Mutating a nanobody against a Gyd domain protein

The target is a Gyd domain protein from Halobacteriales: MQTWVALVEVVDGEFQDLQELASLWGDINIELEEVDAELQETYALLGRYDFLVVFEAPDRESVFEVSLAAERHGLDMDSMEGVPIEDFGGLVGE

The starting binder is this nanobody, numbered sequentially along its chain: DVQLQASGGGSVQAGGSLRLSCVASQNILFMMSQGWYRQVPGSQRERVALISNRRTSYAGSVEGRFTISRDNAKNSIYLQMNNLKPEDSAVYYCRAHLSGAYWGQGTQVTVSS

All structures here are computed, and each change in binding is a model's estimate of a variant's interface rather than a measurement.

What happens if the binder's CDR1 takes the mutation M32F?

Prediction: The effect is positive. Binder Met32 only grazes target Gly26 and Thr42, whereas Phe32 rests against Ala22 and Trp25 on a target helix and Thr42 on a strand. The rigid, nonpolar ring probably fills the space between them better. Binder Phe30 also reaches target Leu18, and binder Asn53 and Arg54 engage target Ser23. This candidate becomes the reference, the design on which further mutations are made and judged.

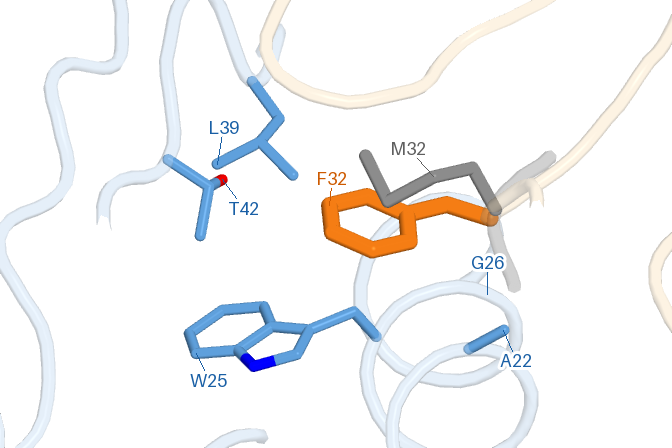
M32F, with the old side chain gray, the new one orange, and target Ala22, Trp25, Gly26, Leu39 and Thr42 blue. Each close-up shows one of several predicted models, with close polar atoms joined by dashes; the discussion ignores those that don't recur across predictions.

What should we expect from R55V/G100A, in CDR2 and CDR3?

Prediction: A strongly negative effect. Binder Arg55 forms salt bridges with target Glu31 and Glu34 and lies against Asp27 and Ile30. Valine keeps only the Ile30 contact. Binder position 100 stays at the margin, so the lost charge pairing is the likelier cause.

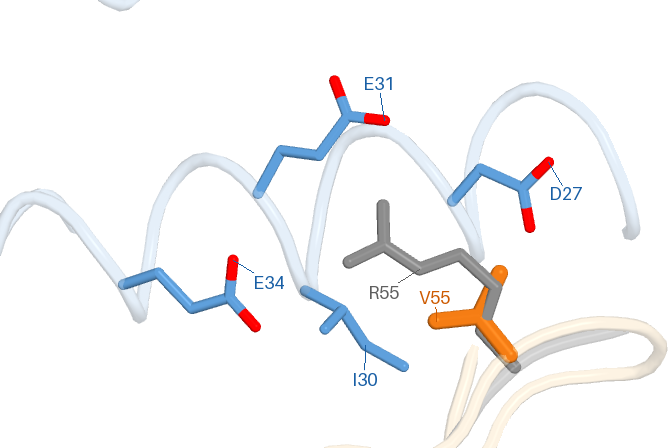
R55V beside target Asp27, Ile30, Glu31 and Glu34.

How does the binder respond to two asparagines, L29N/S99N?

Prediction: The response is negative. Binder position 29 remains lightly in touch with target Gln19 and Ala22, but neighboring binder Phe30 loses its packing on Gln19. Binder Ser99 makes a backbone-to-backbone hydrogen bond with target Thr42; Asn99 still bonds to that backbone and leans on target Glu41. With contacts both gained and lost, the cause is unclear.

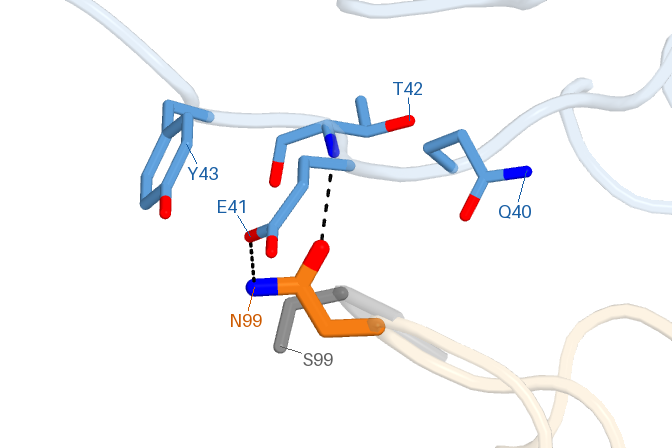
S99N with target Gln40, Glu41, Thr42 and Tyr43.

And F32Y/S99L?

Prediction: The effect is strongly negative, and the binder can no longer be placed reliably. Tyrosine adds a hydroxyl to the ring that sat against target Ala22, Trp25 and Thr42, while leucine adds bulk where the binder's backbone met Thr42. Either might interfere.

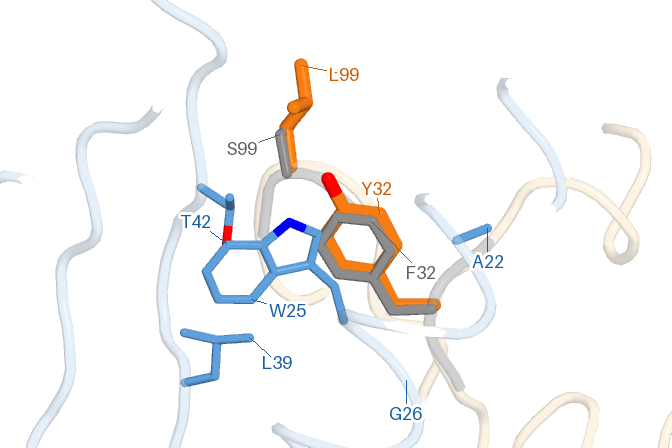
F32Y/S99L with target Ala22, Trp25, Gly26, Leu39 and Thr42.

What about enlarging two small residues, S57H/G100S?

Prediction: This comes out negative. Binder Ser57 hydrogen-bonds to target Glu34, whereas histidine merely rests against it, and binder Ser100 hardly reaches the target. Binder Arg47 and Arg95 also lose their bonds to target Glu33, so a thinner polar network may be responsible.

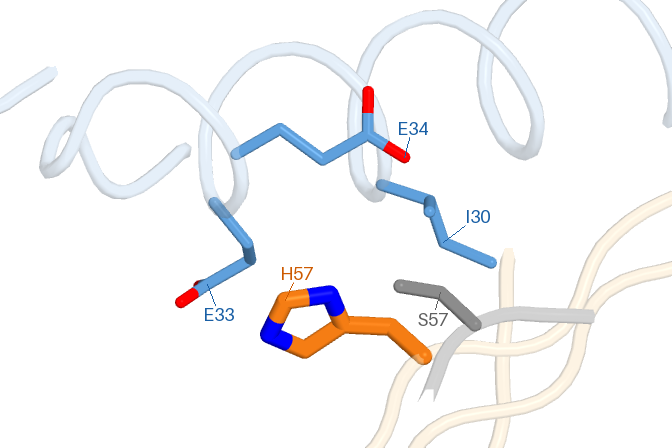
S57H near target Ile30, Glu33 and Glu34.

Suppose two rings give way to small polar side chains, F32S/H97T?

Prediction: The effect is large and negative. Binder Ser32 gives up the packing on target Ala22, Trp25 and Thr42. Binder His97 lay against target Asn29 and Leu39 and bonded to the Leu39 backbone, but threonine only brushes them. Both replacements seem too short, and their shares cannot be separated.

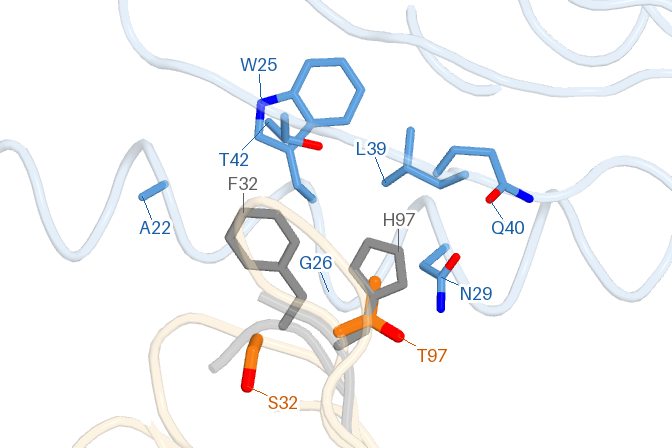
F32S/H97T among target Ala22, Trp25, Asn29, Leu39 and Thr42.

What if two CDR1 rings become more polar, F30Y/F32H?

Prediction: Strongly negative, with no dependable model of the complex. In the reference, binder Phe30 covers target Leu18 and Gln19, and binder Phe32 occupies the patch around target Trp25. Polar groups may be costly to bury there, but there are no new contacts to check this against.

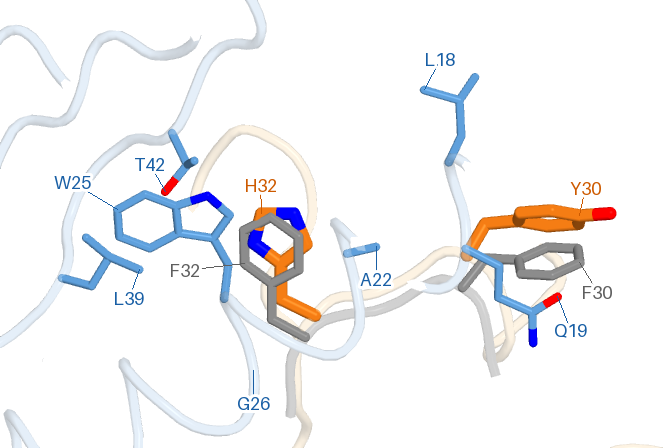
F30Y/F32H with target Leu18, Gln19, Ala22, Trp25 and Thr42.

Where does S33T/S57W leave the binder?

Prediction: The effect is about neutral, and the reference stands. Binder Thr33 trades serine's hydrogen bond to target Asn29 for packing on Gly26, Asn29 and Ile30. Binder Trp57 loses the bond to target Glu34 and only skims the helix. Other polar contacts come and go, perhaps cancelling out.

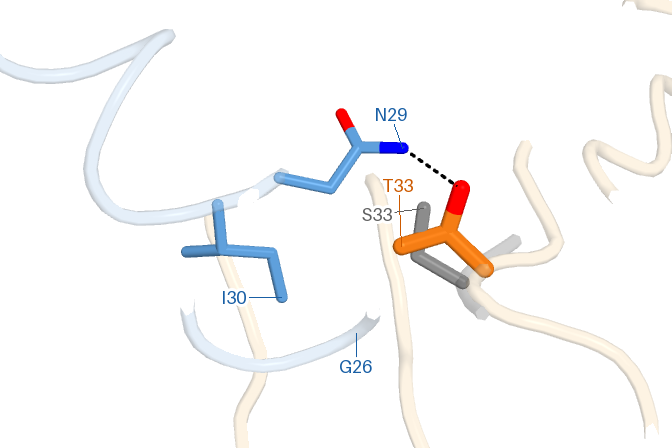
S33T against target Gly26, Asn29 and Ile30.

How does H97Q/G100R fare in CDR3?

Prediction: It has a positive effect, and both mutations enter the reference. The contacts do not readily explain why. Binder Gln97 loses histidine's packing on target Asn29 and Leu39 and its bond to the Leu39 backbone. Binder Arg100, like glycine, scarcely meets target Gln40. Binder Phe32 does gain target Leu39, and added positive charge may suit this acidic surface, but neither mutation is tested alone.

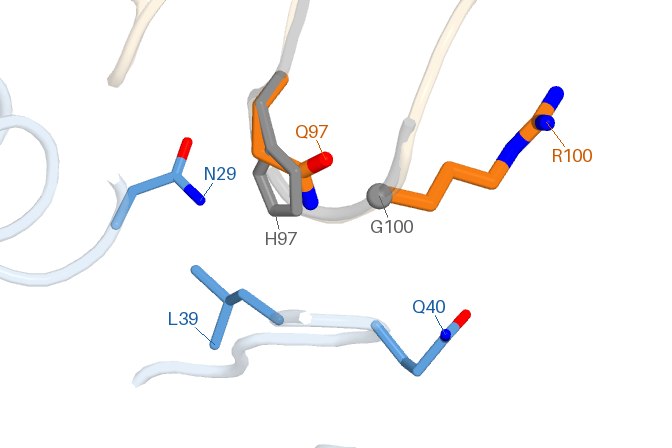
H97Q/G100R beside target Asn29, Leu39 and Gln40.

What follows from putting an acid in CDR1, F32D?

Prediction: A strongly negative effect. Binder Asp32 contacts target Trp25 and Gly26 but loses Ala22, Leu39 and Thr42. This single mutation suggests that a short, charged side chain cannot stand in for the ring on a largely nonpolar patch.

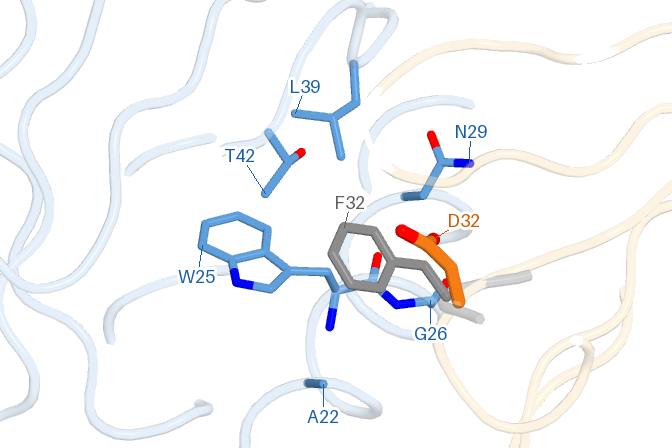
F32D with target Ala22, Trp25, Gly26, Asn29, Leu39 and Thr42.

What does S99V do on its own?

Prediction: Its effect is strongly negative. Binder Val99 sits against target Tyr43, and the backbone pairing with target Thr42 disappears. A branched side chain may shift the loop out of position, showing how a mutation can undo even a main-chain bond.

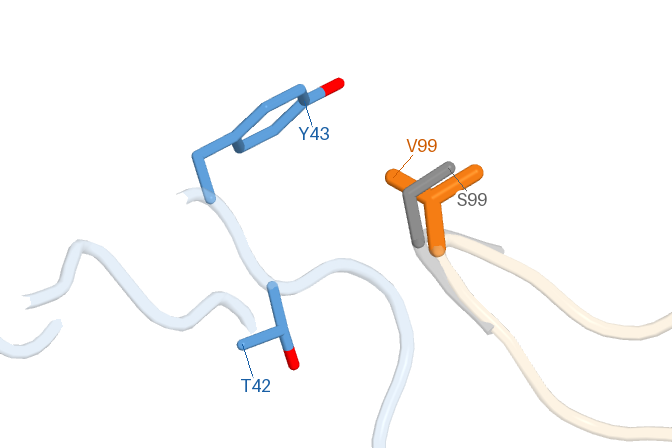
S99V next to target Thr42 and Tyr43.

Which way does M31V/N53T go?

Prediction: Negative, by a wide margin. Binder position 31 only grazes target Ala22 either way. Binder Thr53 retains asparagine's hydrogen bond to target Ser23, but both it and binder Arg54 stop packing there. That loosening may matter, although contacts are gained elsewhere and the size of the drop is not well explained.

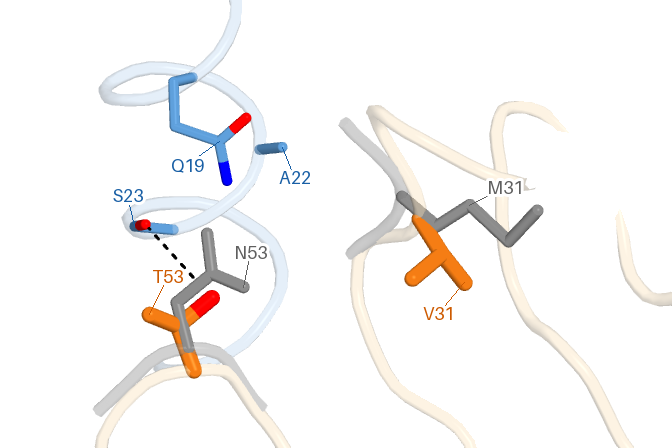
M31V/N53T near target Gln19, Ala22 and Ser23.

What happens when CDR2 exchanges a charge for a ring, R55F?

Prediction: The effect is strongly negative. Binder Phe55 still lies on target Asp27 and Ile30 and touches Glu31, but cannot form arginine's salt bridges to Glu31 and Glu34. Packing on target Leu18 and Ser23 also slips. Bulk apparently does not replace positive charge here.

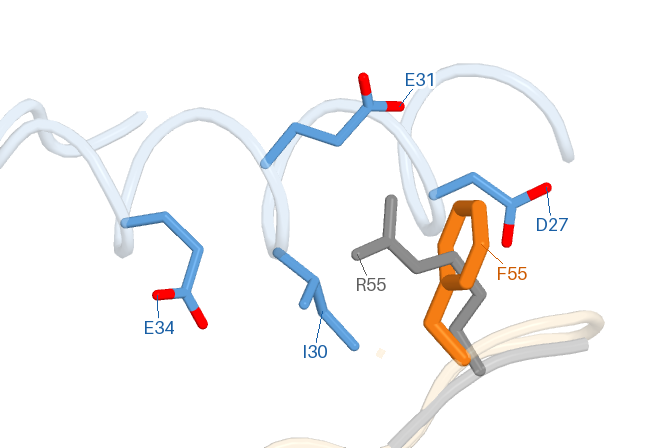
R55F over target Asp27, Ile30, Glu31 and Glu34.

And with I51F/R55W?

Prediction: The effect is again strongly negative, and the model finds no trustworthy arrangement. Binder Ile51 had only glancing contact with target Ile30, and phenylalanine might crowd the nanobody itself. Tryptophan, like valine and phenylalanine before it, removes the charge at binder position 55.

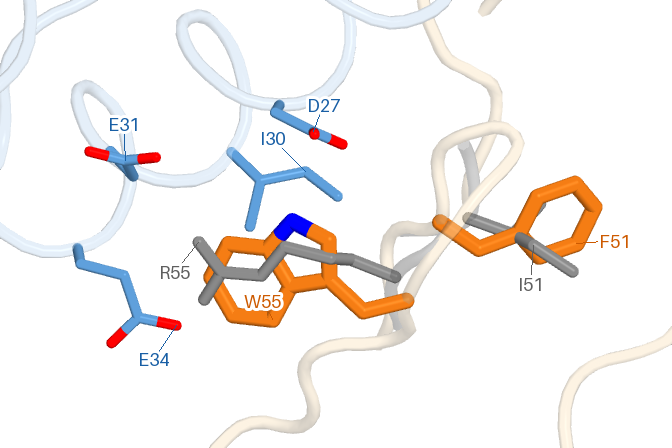
I51F/R55W with target Asp27, Ile30, Glu31 and Glu34.

What would another arginine in CDR3 do, Q97R?

Prediction: It has a negative effect. Binder Gln97 sits loosely near target Asn29, Leu39 and Gln40, while arginine packs against Leu39 and Gln40 and bonds to their backbones. These contacts do not account for the decline, a reminder that more contact need not mean better predicted binding.

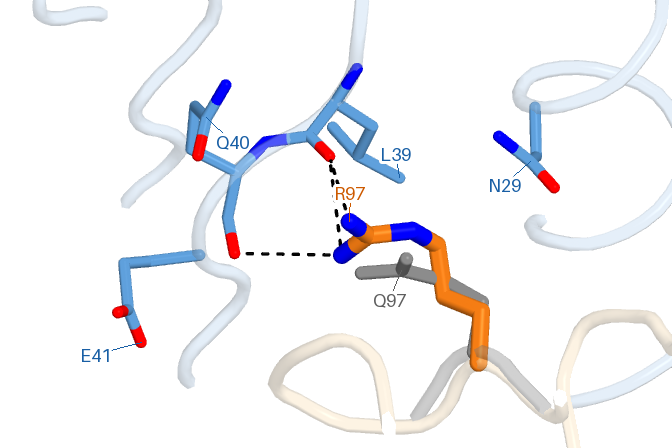
Q97R beside target Asn29, Leu39, Gln40 and Glu41.

How about two valines, F32V/T56V?

Prediction: A large negative effect. Binder Val32 loses the ring's contacts with target Ala22, Trp25, Leu39 and Thr42, while binder position 56 loses only a faint touch on target Ile30. The former probably matters more, suggesting that position 32 needs size and shape as well as nonpolar character.

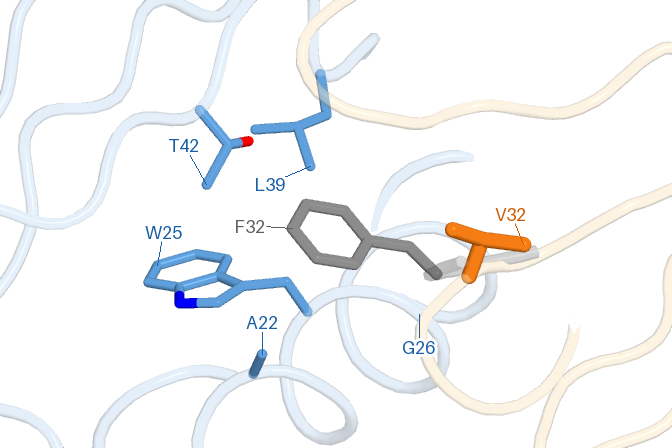
F32V among target Ala22, Trp25, Gly26, Leu39 and Thr42.

What comes of F30L/A101I, in CDR1 and CDR3?

Prediction: The effect is positive, making this candidate the reference. Binder Leu30 preserves phenylalanine's packing on target Leu18 and Gln19. Binder Ala101 hardly reached target Gln40, whereas isoleucine settles against Glu38. Binder Gln97 now packs against target Asn29 and Leu39 and bonds to the Leu39 backbone. A better seated CDR3 is a plausible reason, though the credit belongs to the pair.

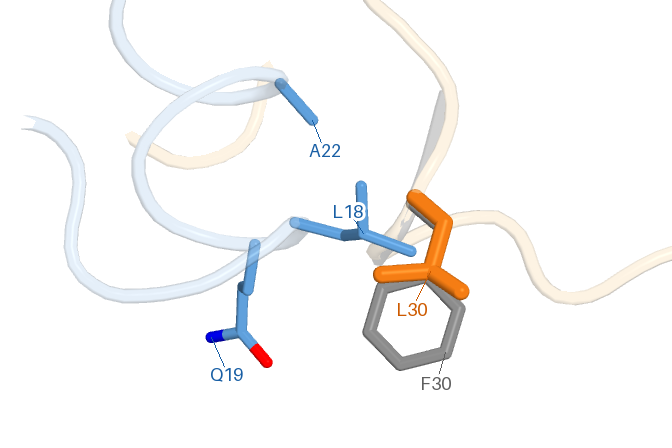
F30L with target Leu18, Gln19 and Ala22.

What do the conservative exchanges L98I/I101V bring?

Prediction: Their effect is negative. Binder Ile98 loses leucine's light touch on target Thr42, and the shorter Val101 no longer packs against target Glu38. The salt bridge from binder Arg95 to Glu38 goes too, so this loop seems sensitive to small differences in shape.

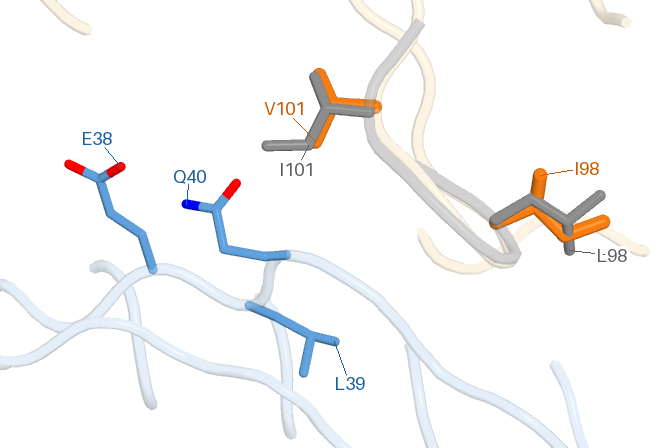
L98I/I101V near target Glu38, Leu39 and Gln40.

How does L30I/R54G compare with the reference?

Prediction: The effect is strongly negative. Binder Ile30 loses leucine's packing on target Leu18 and Gln19. Binder Gly54 offers a backbone hydrogen bond to target Asp27, but forfeits arginine's salt bridge there and its hold on target Ser23. Either loss could contribute.

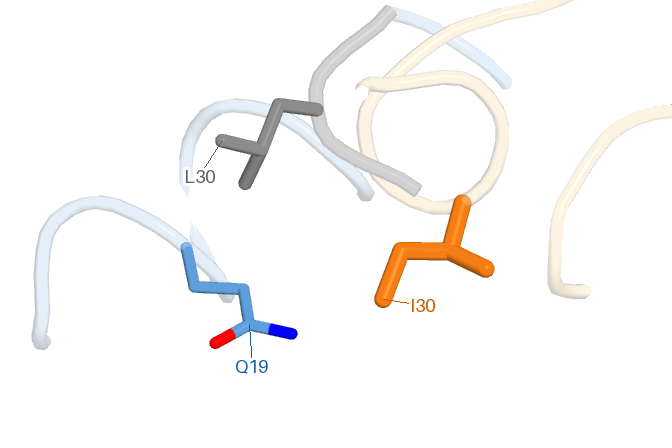
L30I beside target Gln19, with the old binder laid onto the new pose.

The best design overall carries F30L/M32F/H97Q/G100R/A101I. Its interface is modelled with confidence and is predicted to be far better than the starting one.

Its sequence is: DVQLQASGGGSVQAGGSLRLSCVASQNILLMFSQGWYRQVPGSQRERVALISNRRTSYAGSVEGRFTISRDNAKNSIYLQMNNLKPEDSAVYYCRAQLSRIYWGQGTQVTVSS

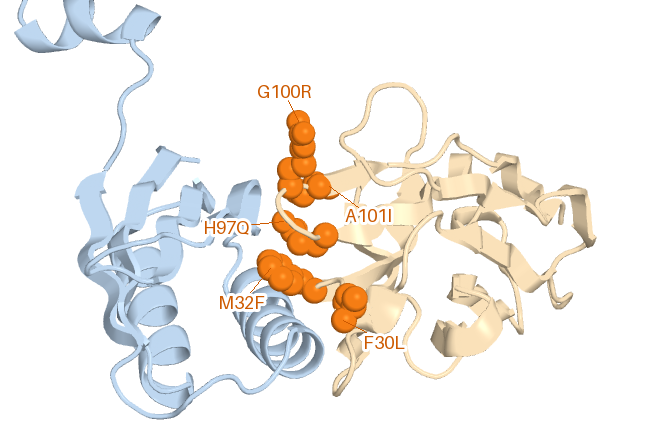
The final complex, with the target pale blue, the binder pale orange, and side chains that differ from the start as orange spheres.

So what does this target want from a binder? In CDR1, the predictions favor phenylalanine at position 32, spanning target Ala22, Trp25, Leu39 and Thr42, and a nonpolar residue such as Leu30 over target Leu18 and Gln19. In CDR2 they favor positive charge facing the acidic helix, with binder Arg54 at target Asp27 and binder Arg55 at target Glu31, supported by binder Asn53 at target Ser23.

In CDR3, they favor binder Arg95 paired with target Glu33 and Glu38, a small Ser99 whose backbone meets target Thr42, and Ile101 reaching target Glu38. Binder Gln97 and Arg100 are favored as a pair. The predictions argue against small or polar residues at binder position 32, uncharged ones at 55, arginine at 97 and larger side chains at 99, with the clearest evidence coming from the single mutations F32D, R55F, Q97R and S99V.